# An antibody Fv against the sulfur relay protein DsrC

DsrC, from sulfur-oxidizing symbionts: MGITQLKQATAFIAVEVDEEGFLEDFNNWSESFADAIALDHGLTLDYEKLQLVGRMREAYVRNGSIISLRKMCRENEIDKKRIQHLFGSCLLLWRLSGLPYPGEEARSYLS

Starting Fv, with heavy chain (HC) and light chain (LC) each numbered sequentially: VH: EVQLVESGGGLVQPGGSLRLSCAASGFTFSDYYMHWVRQAPGKGLEWVARIVVSDGYTRYADSVKGRFTISADTSKNTAYLQMNSLRAEDTAVYYCSRTSQEKFGGMDVWGQGTLVTVSS VL: DIQMTQSPSSLSASVGDRVTITCRASQDIWRFLAWYQQKPGKAPKLLIYSASSLQSGVPSRFSGSRSGTDFTLTISSLQPEDFATYYCQQNIDTTSTFGQGTKVEIK

Predicted structure:
Amino acid sequence: MGITQLKQATAFIAVEVDEEGFLEDFNNWSESFADAIALDHGLTLDYEKLQLVGRMREAYVRNGSIISLRKMCRENEIDKKRIQHLFGSCLLLWRLSGLPYPGEEARSYLS
Amino acid sequence: EVQLVESGGGLVQPGGSLRLSCAASGFTFSDYYMHWVRQAPGKGLEWVARIVVSDGYTRYADSVKGRFTISADTSKNTAYLQMNSLRAEDTAVYYCSRTSQEKFGGMDVWGQGTLVTVSS
Amino acid sequence: DIQMTQSPSSLSASVGDRVTITCRASQDIWRFLAWYQQKPGKAPKLLIYSASSLQSGVPSRFSGSRSGTDFTLTISSLQPEDFATYYCQQNIDTTSTFGQGTKVEIK
């Protein structure tokens, strides 16, 4: 458990992440956090990507379970092929959404 | 001049089909998302469908899923709405509209609308 | 689905009045909220996007704000051309939703 500074353009933000780099407190998420993660992966967050991040975060609030979130990456409303096209993996979308560590089995599956 | 012009509306019987067109001009069509939004007489706005013009990705409202198909032809700068299995509740003015990345889903240009009436 | 509850459904106001219209989302939609104006027989016109950004060509008397899931459209000094129906729209979901509308009428 630690504090990690993330680069966003020419500025850094301080966020508390776990040993694998996942956000510790779901409610400390911000668009700046997401932009910093995206920058580290060579990605620019546009409207459609931010829509999907928002949907993931809302679903987490509604369901309160990591297992439900794996299922949501498979939902008809969130097309896995579209996620792979936009993000490369559901795992990156998970990180951008500030969701907690998904567990080792789920992490492999989300990749 | 940025412009969207709908066409293809008319009177159709329940169970029938109709294809709407939305001709775009004055902008780079493939840079935008295109939408269909409808408005029943005296009622509010209802989103129907969206297409990402650059890659063909589509989404639909539950009320039309399986019956309507949105498409785009970049060679003609035209979006389409194929409406099948039409029902009385599909009666509305149909607008096409566009949005771009920087508008965050805000629809900054609309056509004038085309009326679809589904009635015996 | 995300419900957008718009209030009031109608209001009467005089030229020069400050008018406030509210839209409440059933869940957090961040800043993915747009406001539209529609006059009878015309297509909607975008006023505000991203909760508070003013669309090009829209007079500065229009403004949008957000507090949590509550969004407000304000007309600081109502003009004769502002009598219309106003809609909010959430667009955080790939399937978008509009509020039911607020009709602003001359008193």

All the structures and binding effects described here are computed, not measured.

## The light-chain loops

We begin with two swaps, LC arginine 31 to tyrosine and LC asparagine 91 to aspartate. Predicted affinity rises sharply, and this variant becomes the current lead. In CDR-L1, a salt bridge to DsrC Glu31 gives way to a tyrosine that both hydrogen-bonds to it and packs against it. In CDR-L3, the asparagine offered only backbone hydrogen bonds, whereas the aspartate's side chain bonds to the target's Tyr47 and Gln51. A carboxylate is a good acceptor for both, though either swap could account for the gain.

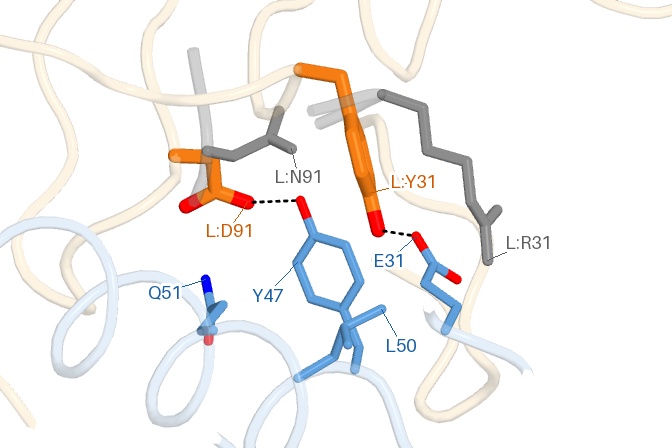
LC arginine 31 to tyrosine and asparagine 91 to aspartate near DsrC Glu31, Tyr47 and Gln51, with old side chains gray, new ones orange and target residues blue. The close-ups each come from a single predicted structure, whose polar contacts are dashed; the text goes by what most predictions agree on, which may be fewer bonds.

Swapping LC aspartate 28 to histidine and LC tryptophan 30 to tyrosine is predicted to weaken binding, so the lead stands. Position 28 only grazes DsrC Glu58 either way. The tryptophan, however, lies across the target's Trp29, Val53, Gly54 and Arg57, while tyrosine engages only Arg57. Its new hydrogen bond there probably cannot repay the lost surface.

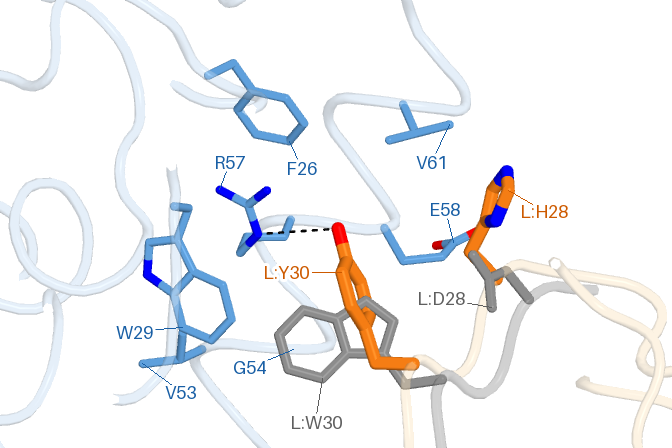
LC tryptophan 30 to tyrosine and aspartate 28 to histidine beside DsrC Trp29, Val53, Gly54, Arg57 and Glu58.

## Around DsrC's central helix

With HC valine 52 to threonine and LC threonine 94 to isoleucine, computed binding goes up, and both are carried forward. The CDR-H2 position stays at the fringe of DsrC Glu48 and Arg82. LC Ile94 packs against the target's Arg55, where threonine had no stable contact. An arginine's aliphatic stem can suit a hydrophobic neighbor, but the two swaps' contributions cannot be separated.

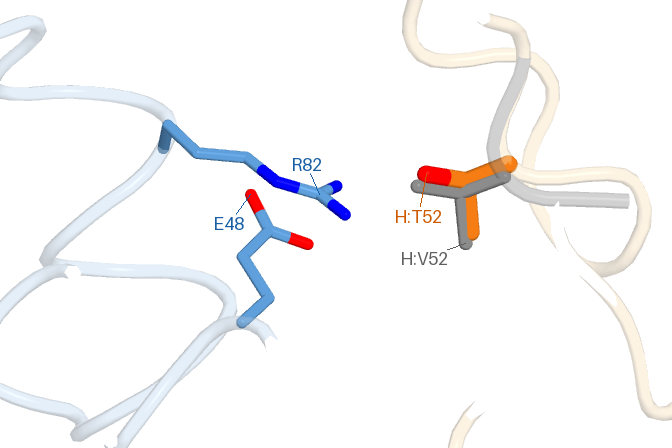
HC valine 52 to threonine near DsrC Glu48 and Arg82.

The next variant takes HC tyrosine 33 to phenylalanine and LC isoleucine 94 back to threonine. Predicted affinity holds about level, and the lead is retained. In CDR-H1, the ring still rests on DsrC Tyr47 but loses its hydrogen bond to the Glu48 backbone. The packing of LC Ile94 on Arg55 fades too. Neither contact appears essential here.

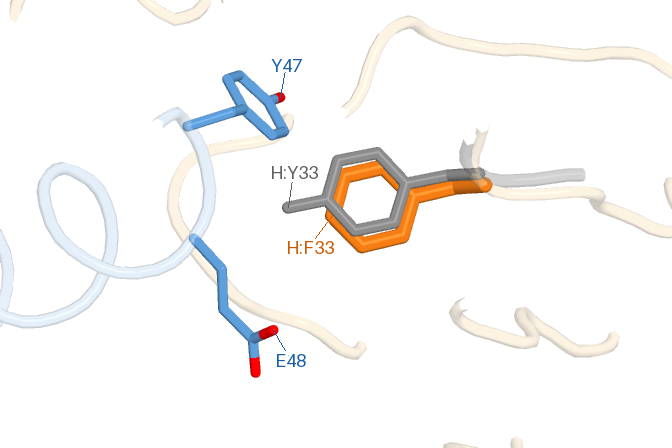
HC tyrosine 33 to phenylalanine beside DsrC Tyr47 and Glu48.

Four swaps come together: HC lysine 103 to leucine, LC glutamine 27 to asparagine, LC tyrosine 31 to asparagine and LC aspartate 93 to glutamate. Computed binding goes down steeply, and none is kept. In CDR-H3, the lysine pairs its charge with DsrC Asp35 and lays its stem against Leu45 and Leu50. Leucine can pack but cannot form that salt bridge. LC Asn31 also lets go of the target's Glu31. These losses plausibly outweigh LC Glu93's new packing on Arg55.

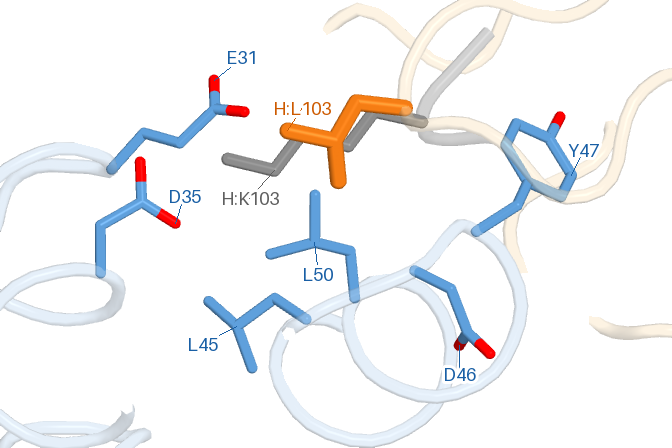
HC lysine 103 to leucine among DsrC Asp35, Leu45, Asp46 and Leu50.

HC tyrosine 33 to phenylalanine, now paired with LC aspartate 28 to serine, is predicted to impair binding and is set aside. The bond to DsrC's Glu48 backbone goes again. LC Ser28 gains a backbone hydrogen bond to Glu58, but LC Gln27 loses its own bond there, and HC Lys103 loses Asp35. Since phenylalanine was tolerated earlier, the serine or the combination may be responsible.

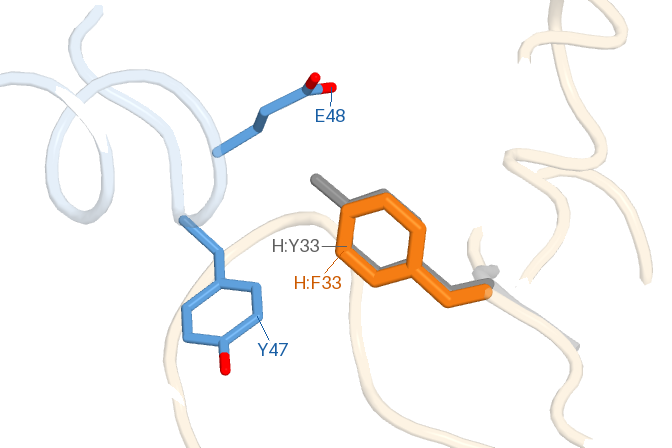
HC tyrosine 33 to phenylalanine, with DsrC Tyr47 and Glu48.

## The heavy-chain loops and their neighbors

A variant with HC arginine 59 to phenylalanine and HC lysine 103 to histidine is much less likely to bind, by the model, and the lead stays. Position 59 goes from no stable contact to brushing DsrC Glu48. Histidine, shorter than lysine and mostly neutral, gives up Asp35 and both target leucines, which looks like the greater cost.

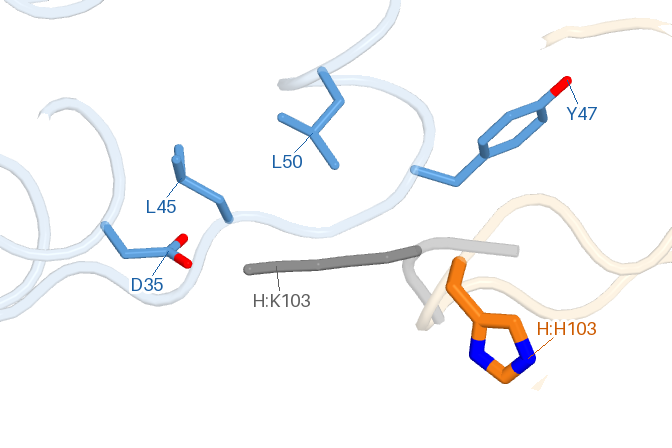
HC lysine 103 to histidine near DsrC Asp35, Leu45, Tyr47 and Leu50.

When HC tyrosine 57 goes to glutamine and HC lysine 103 to tyrosine, predicted affinity falls a long way, and both are discarded. The model cannot place this variant reliably, so its contacts are unknown. In the lead, HC Tyr57 hydrogen-bonds to DsrC Asp79 and packs on Arg82, so the swaps disturb two separate footholds.

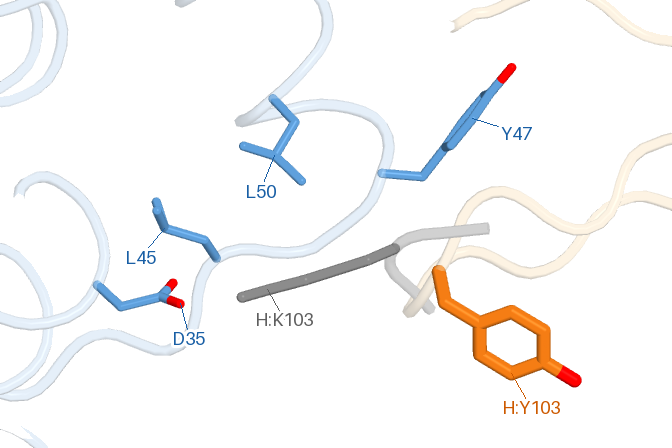
HC lysine 103 to tyrosine, laid onto the lead's pose near DsrC Asp35, Leu45, Tyr47 and Leu50.

HC arginine 50 to isoleucine with LC aspartate 28 to histidine leaves computed binding essentially unchanged, and the lead remains. The arginine's hydrogen bond to DsrC Gln51 disappears, while the histidine settles against Glu58. LC Trp30 also shifts from Trp29 and Val53 toward Glu58. Either the lost bond matters little or the new contacts offset it.

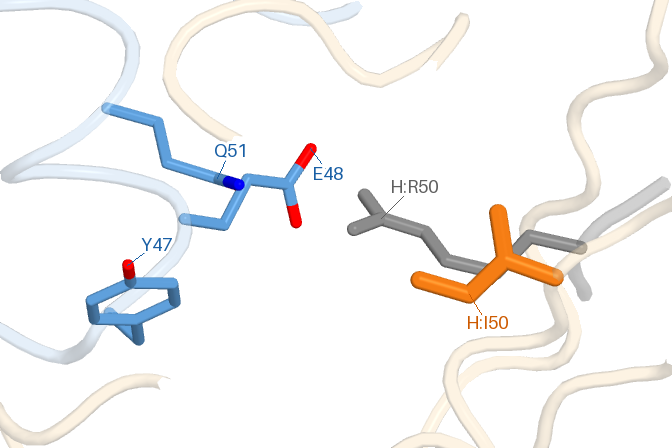
HC arginine 50 to isoleucine beside DsrC Tyr47, Glu48 and Gln51.

Changing HC tyrosine 33 to lysine and LC tyrosine 31 to tryptophan is predicted to weaken binding greatly, so neither is adopted. Lysine abandons DsrC Tyr47 and forms no salt bridge, despite being near Glu48. Tryptophan still covers the target's Glu31 but lacks the hydrogen bond that tyrosine's hydroxyl supplied. HC Arg50 loses Gln51 as well.

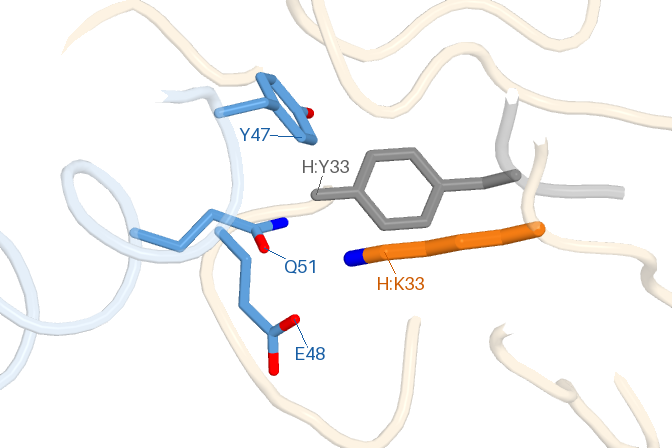
HC tyrosine 33 to lysine near DsrC Tyr47, Glu48 and Gln51.

Another variant combines HC arginine 50 to histidine, HC threonine 52 to serine, HC phenylalanine 104 to serine and LC isoleucine 92 to leucine. Predicted affinity falls heavily, leaving the lead in place. LC Leu92 adds packing on DsrC Arg55, but position 50 loses Gln51 and the unchanged HC Tyr33 comes off Tyr47. Three smaller side chains may leave that ring poorly supported, although both serines sit at the margin of the interface.

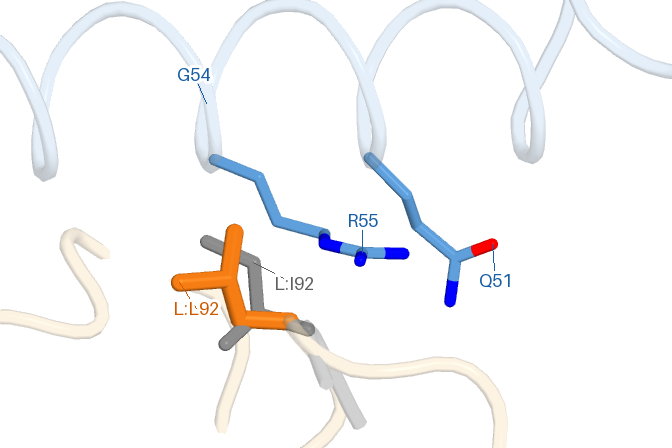
LC isoleucine 92 to leucine beside DsrC Gln51, Gly54 and Arg55.

For HC tyrosine 33 to glutamine with LC tyrosine 31 to glycine, computed binding goes far down, and the pair is dropped. Glutamine still touches DsrC Tyr47 and bonds to Glu48, but HC Gln101 loses its backbone pairing with Tyr47. Glycine leaves the target's Glu31 without its tyrosine partner. Both rings plausibly matter, though their effects are confounded.

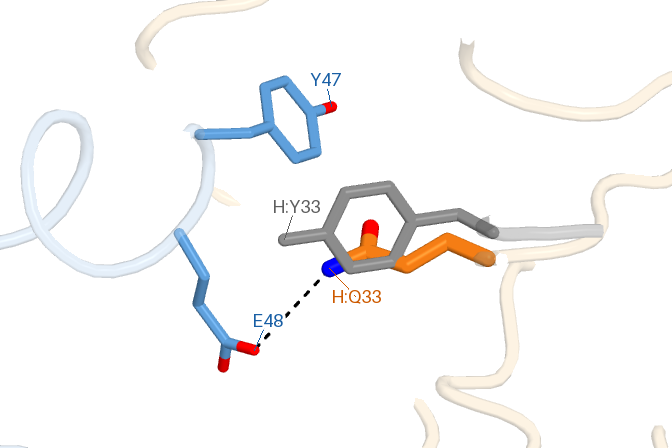
HC tyrosine 33 to glutamine against DsrC Tyr47 and Glu48.

Within CDR-H2, HC aspartate 55 to glutamate and HC tyrosine 57 to aspartate are predicted to impair binding severely, and the lead is unchanged. Glutamate preserves both the salt bridge to DsrC Arg82 and the hydrogen bond to His85. HC Asp57 loses the bond to Asp79 and puts a negative charge near Glu48, making it the likelier cause.

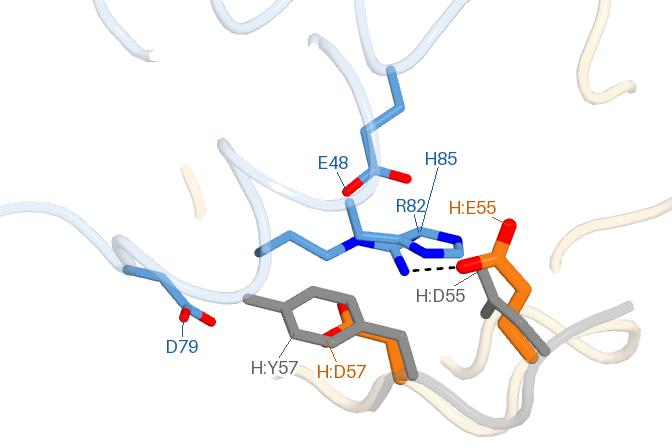
HC aspartate 55 to glutamate and tyrosine 57 to aspartate among DsrC Glu48, Asp79, Arg82 and His85.

## Where CDR-H3 meets the light chain

With LC aspartate 28 to glycine and LC phenylalanine 32 to tryptophan, the Fv is less likely to bind, by the model, so the lead stays. Tryptophan packs on the same DsrC residues as phenylalanine, Tyr47, Leu50 and Gln51, and position 28 remains peripheral. Nearby, LC Gln27 loses its bond to Glu58 while LC Asp93 gains a salt bridge to Arg55. These contacts do not clearly explain the decline.

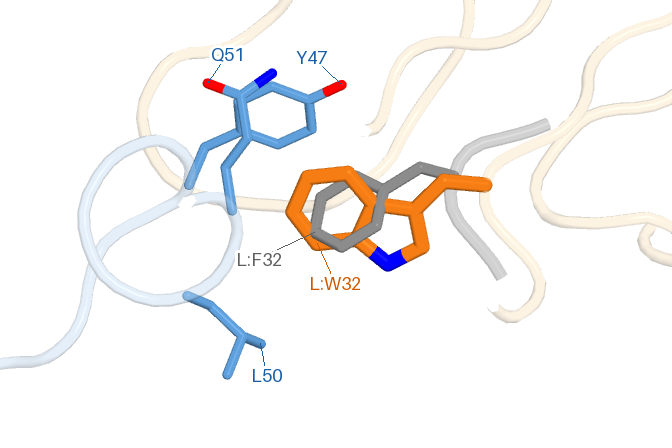
LC phenylalanine 32 to tryptophan against DsrC Tyr47, Leu50 and Gln51.

Next come HC glutamine 101 to histidine, HC phenylalanine 104 to tyrosine, LC phenylalanine 32 to isoleucine and LC aspartate 93 to glutamate. Predicted affinity falls sharply, and all are set aside. HC His101 keeps the backbone pairing with DsrC Tyr47, HC Tyr104 gains a hydrogen bond to Glu31, and LC Glu93 makes no lasting contact. LC Ile32 reaches only Tyr47, so underfilling the space by Leu50 and Gln51 is a reasonable suspect.

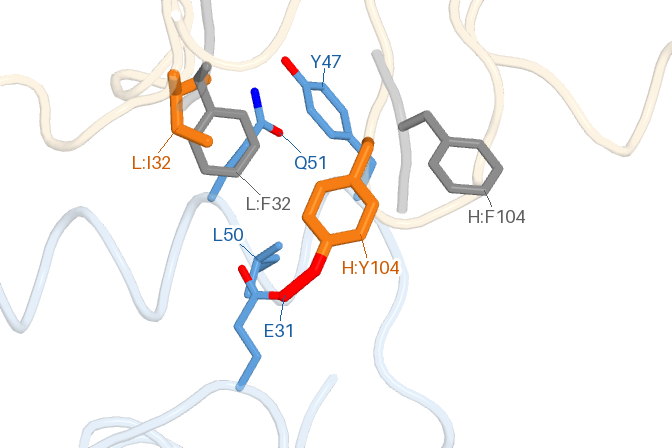
LC phenylalanine 32 to isoleucine and HC phenylalanine 104 to tyrosine near DsrC Glu31, Tyr47, Leu50 and Gln51.

Together, HC aspartate 31 to asparagine, HC phenylalanine 104 to histidine, HC glycine 105 to serine and LC isoleucine 92 to phenylalanine are predicted to strengthen binding, giving a new lead. LC Ile92 packed only on DsrC Gly54, whose lack of a side chain leaves room for a ring. Phenylalanine extends to Arg55 and Glu58 and adds a backbone hydrogen bond to Arg55. HC His104 bonds to the target's Glu31, while the other two swaps make little or no contact. The broader packing is an appealing explanation, but it is not isolated.

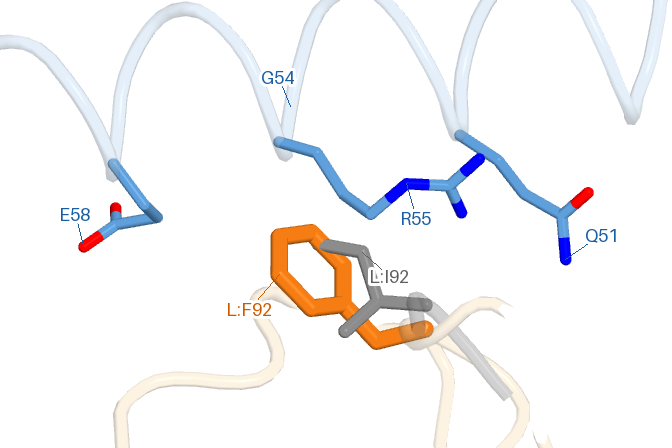
LC isoleucine 92 to phenylalanine beside DsrC Gln51, Gly54, Arg55 and Glu58.

On that lead, HC aspartate 55 goes to tyrosine, LC aspartate 28 to glutamate, LC tyrosine 31 to arginine and LC phenylalanine 92 to histidine. Computed binding goes down dramatically, and the variant is not kept. No dependable binding geometry emerges. The swaps remove the acidic partner of DsrC Arg82 and replace the rings facing Glu31 and Gly54, so blame cannot be assigned.

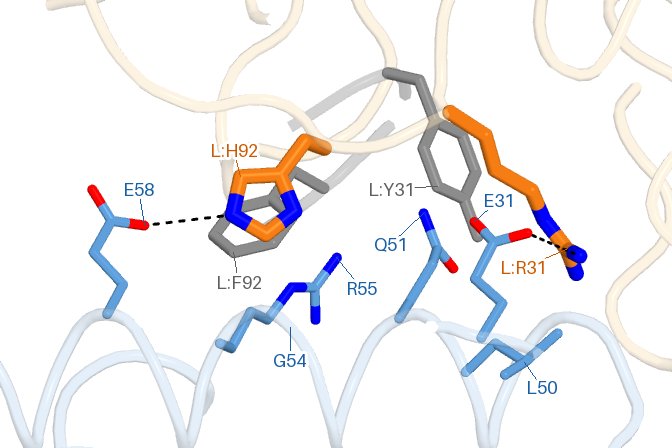
LC phenylalanine 92 to histidine and tyrosine 31 to arginine near DsrC Glu31, Gly54, Arg55 and Glu58.

## The whole interface

The best design overall carries LC Tyr31, Asp91, Phe92 and Ile94, with HC Asn31, Thr52, His104 and Ser105. Its interface is confidently modelled, and its predicted affinity is far above the starting Fv's.

Final Fv: VH: EVQLVESGGGLVQPGGSLRLSCAASGFTFSNYYMHWVRQAPGKGLEWVARITVSDGYTRYADSVKGRFTISADTSKNTAYLQMNSLRAEDTAVYYCSRTSQEKHSGMDVWGQGTLVTVSS VL: DIQMTQSPSSLSASVGDRVTITCRASQDIWYFLAWYQQKPGKAPKLLIYSASSLQSGVPSRFSGSRSGTDFTLTISSLQPEDFATYYCQQDFDITSTFGQGTKVEIK

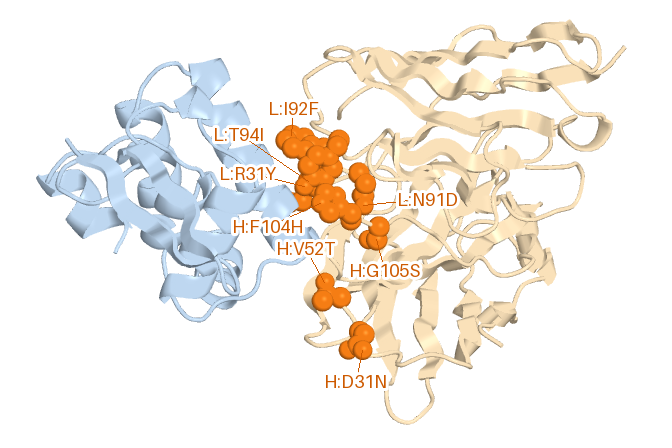
The final complex, with DsrC pale blue, the Fv pale orange and side chains that differ from the start as orange spheres.

The predictions favor aromatic cover along DsrC's helix from Tyr47 to Glu58. That means tyrosine or perhaps phenylalanine at HC 33, phenylalanine at LC 32 and LC 92, and tryptophan at LC 30. Within that cover, LC Asp91 supplies an acceptor for the target's Tyr47.

Around the edges, they favor matched polar groups. DsrC's acidic Glu31 and Asp35 take the long, positive HC Lys103, with LC Tyr31 and HC His104 also bonding to Glu31. The target's Arg82 and His85 take an acid at HC 55, beside HC Tyr57, which bonds to Asp79.

The modelled results argue against replacing HC Lys103 or LC Tyr31, shrinking LC Trp30, resizing LC Phe32, losing the ring at HC 33, or placing an acid at HC 57 near DsrC Glu48. Because every variant combines swaps, these preferences remain inferences, firmest where several variants agree.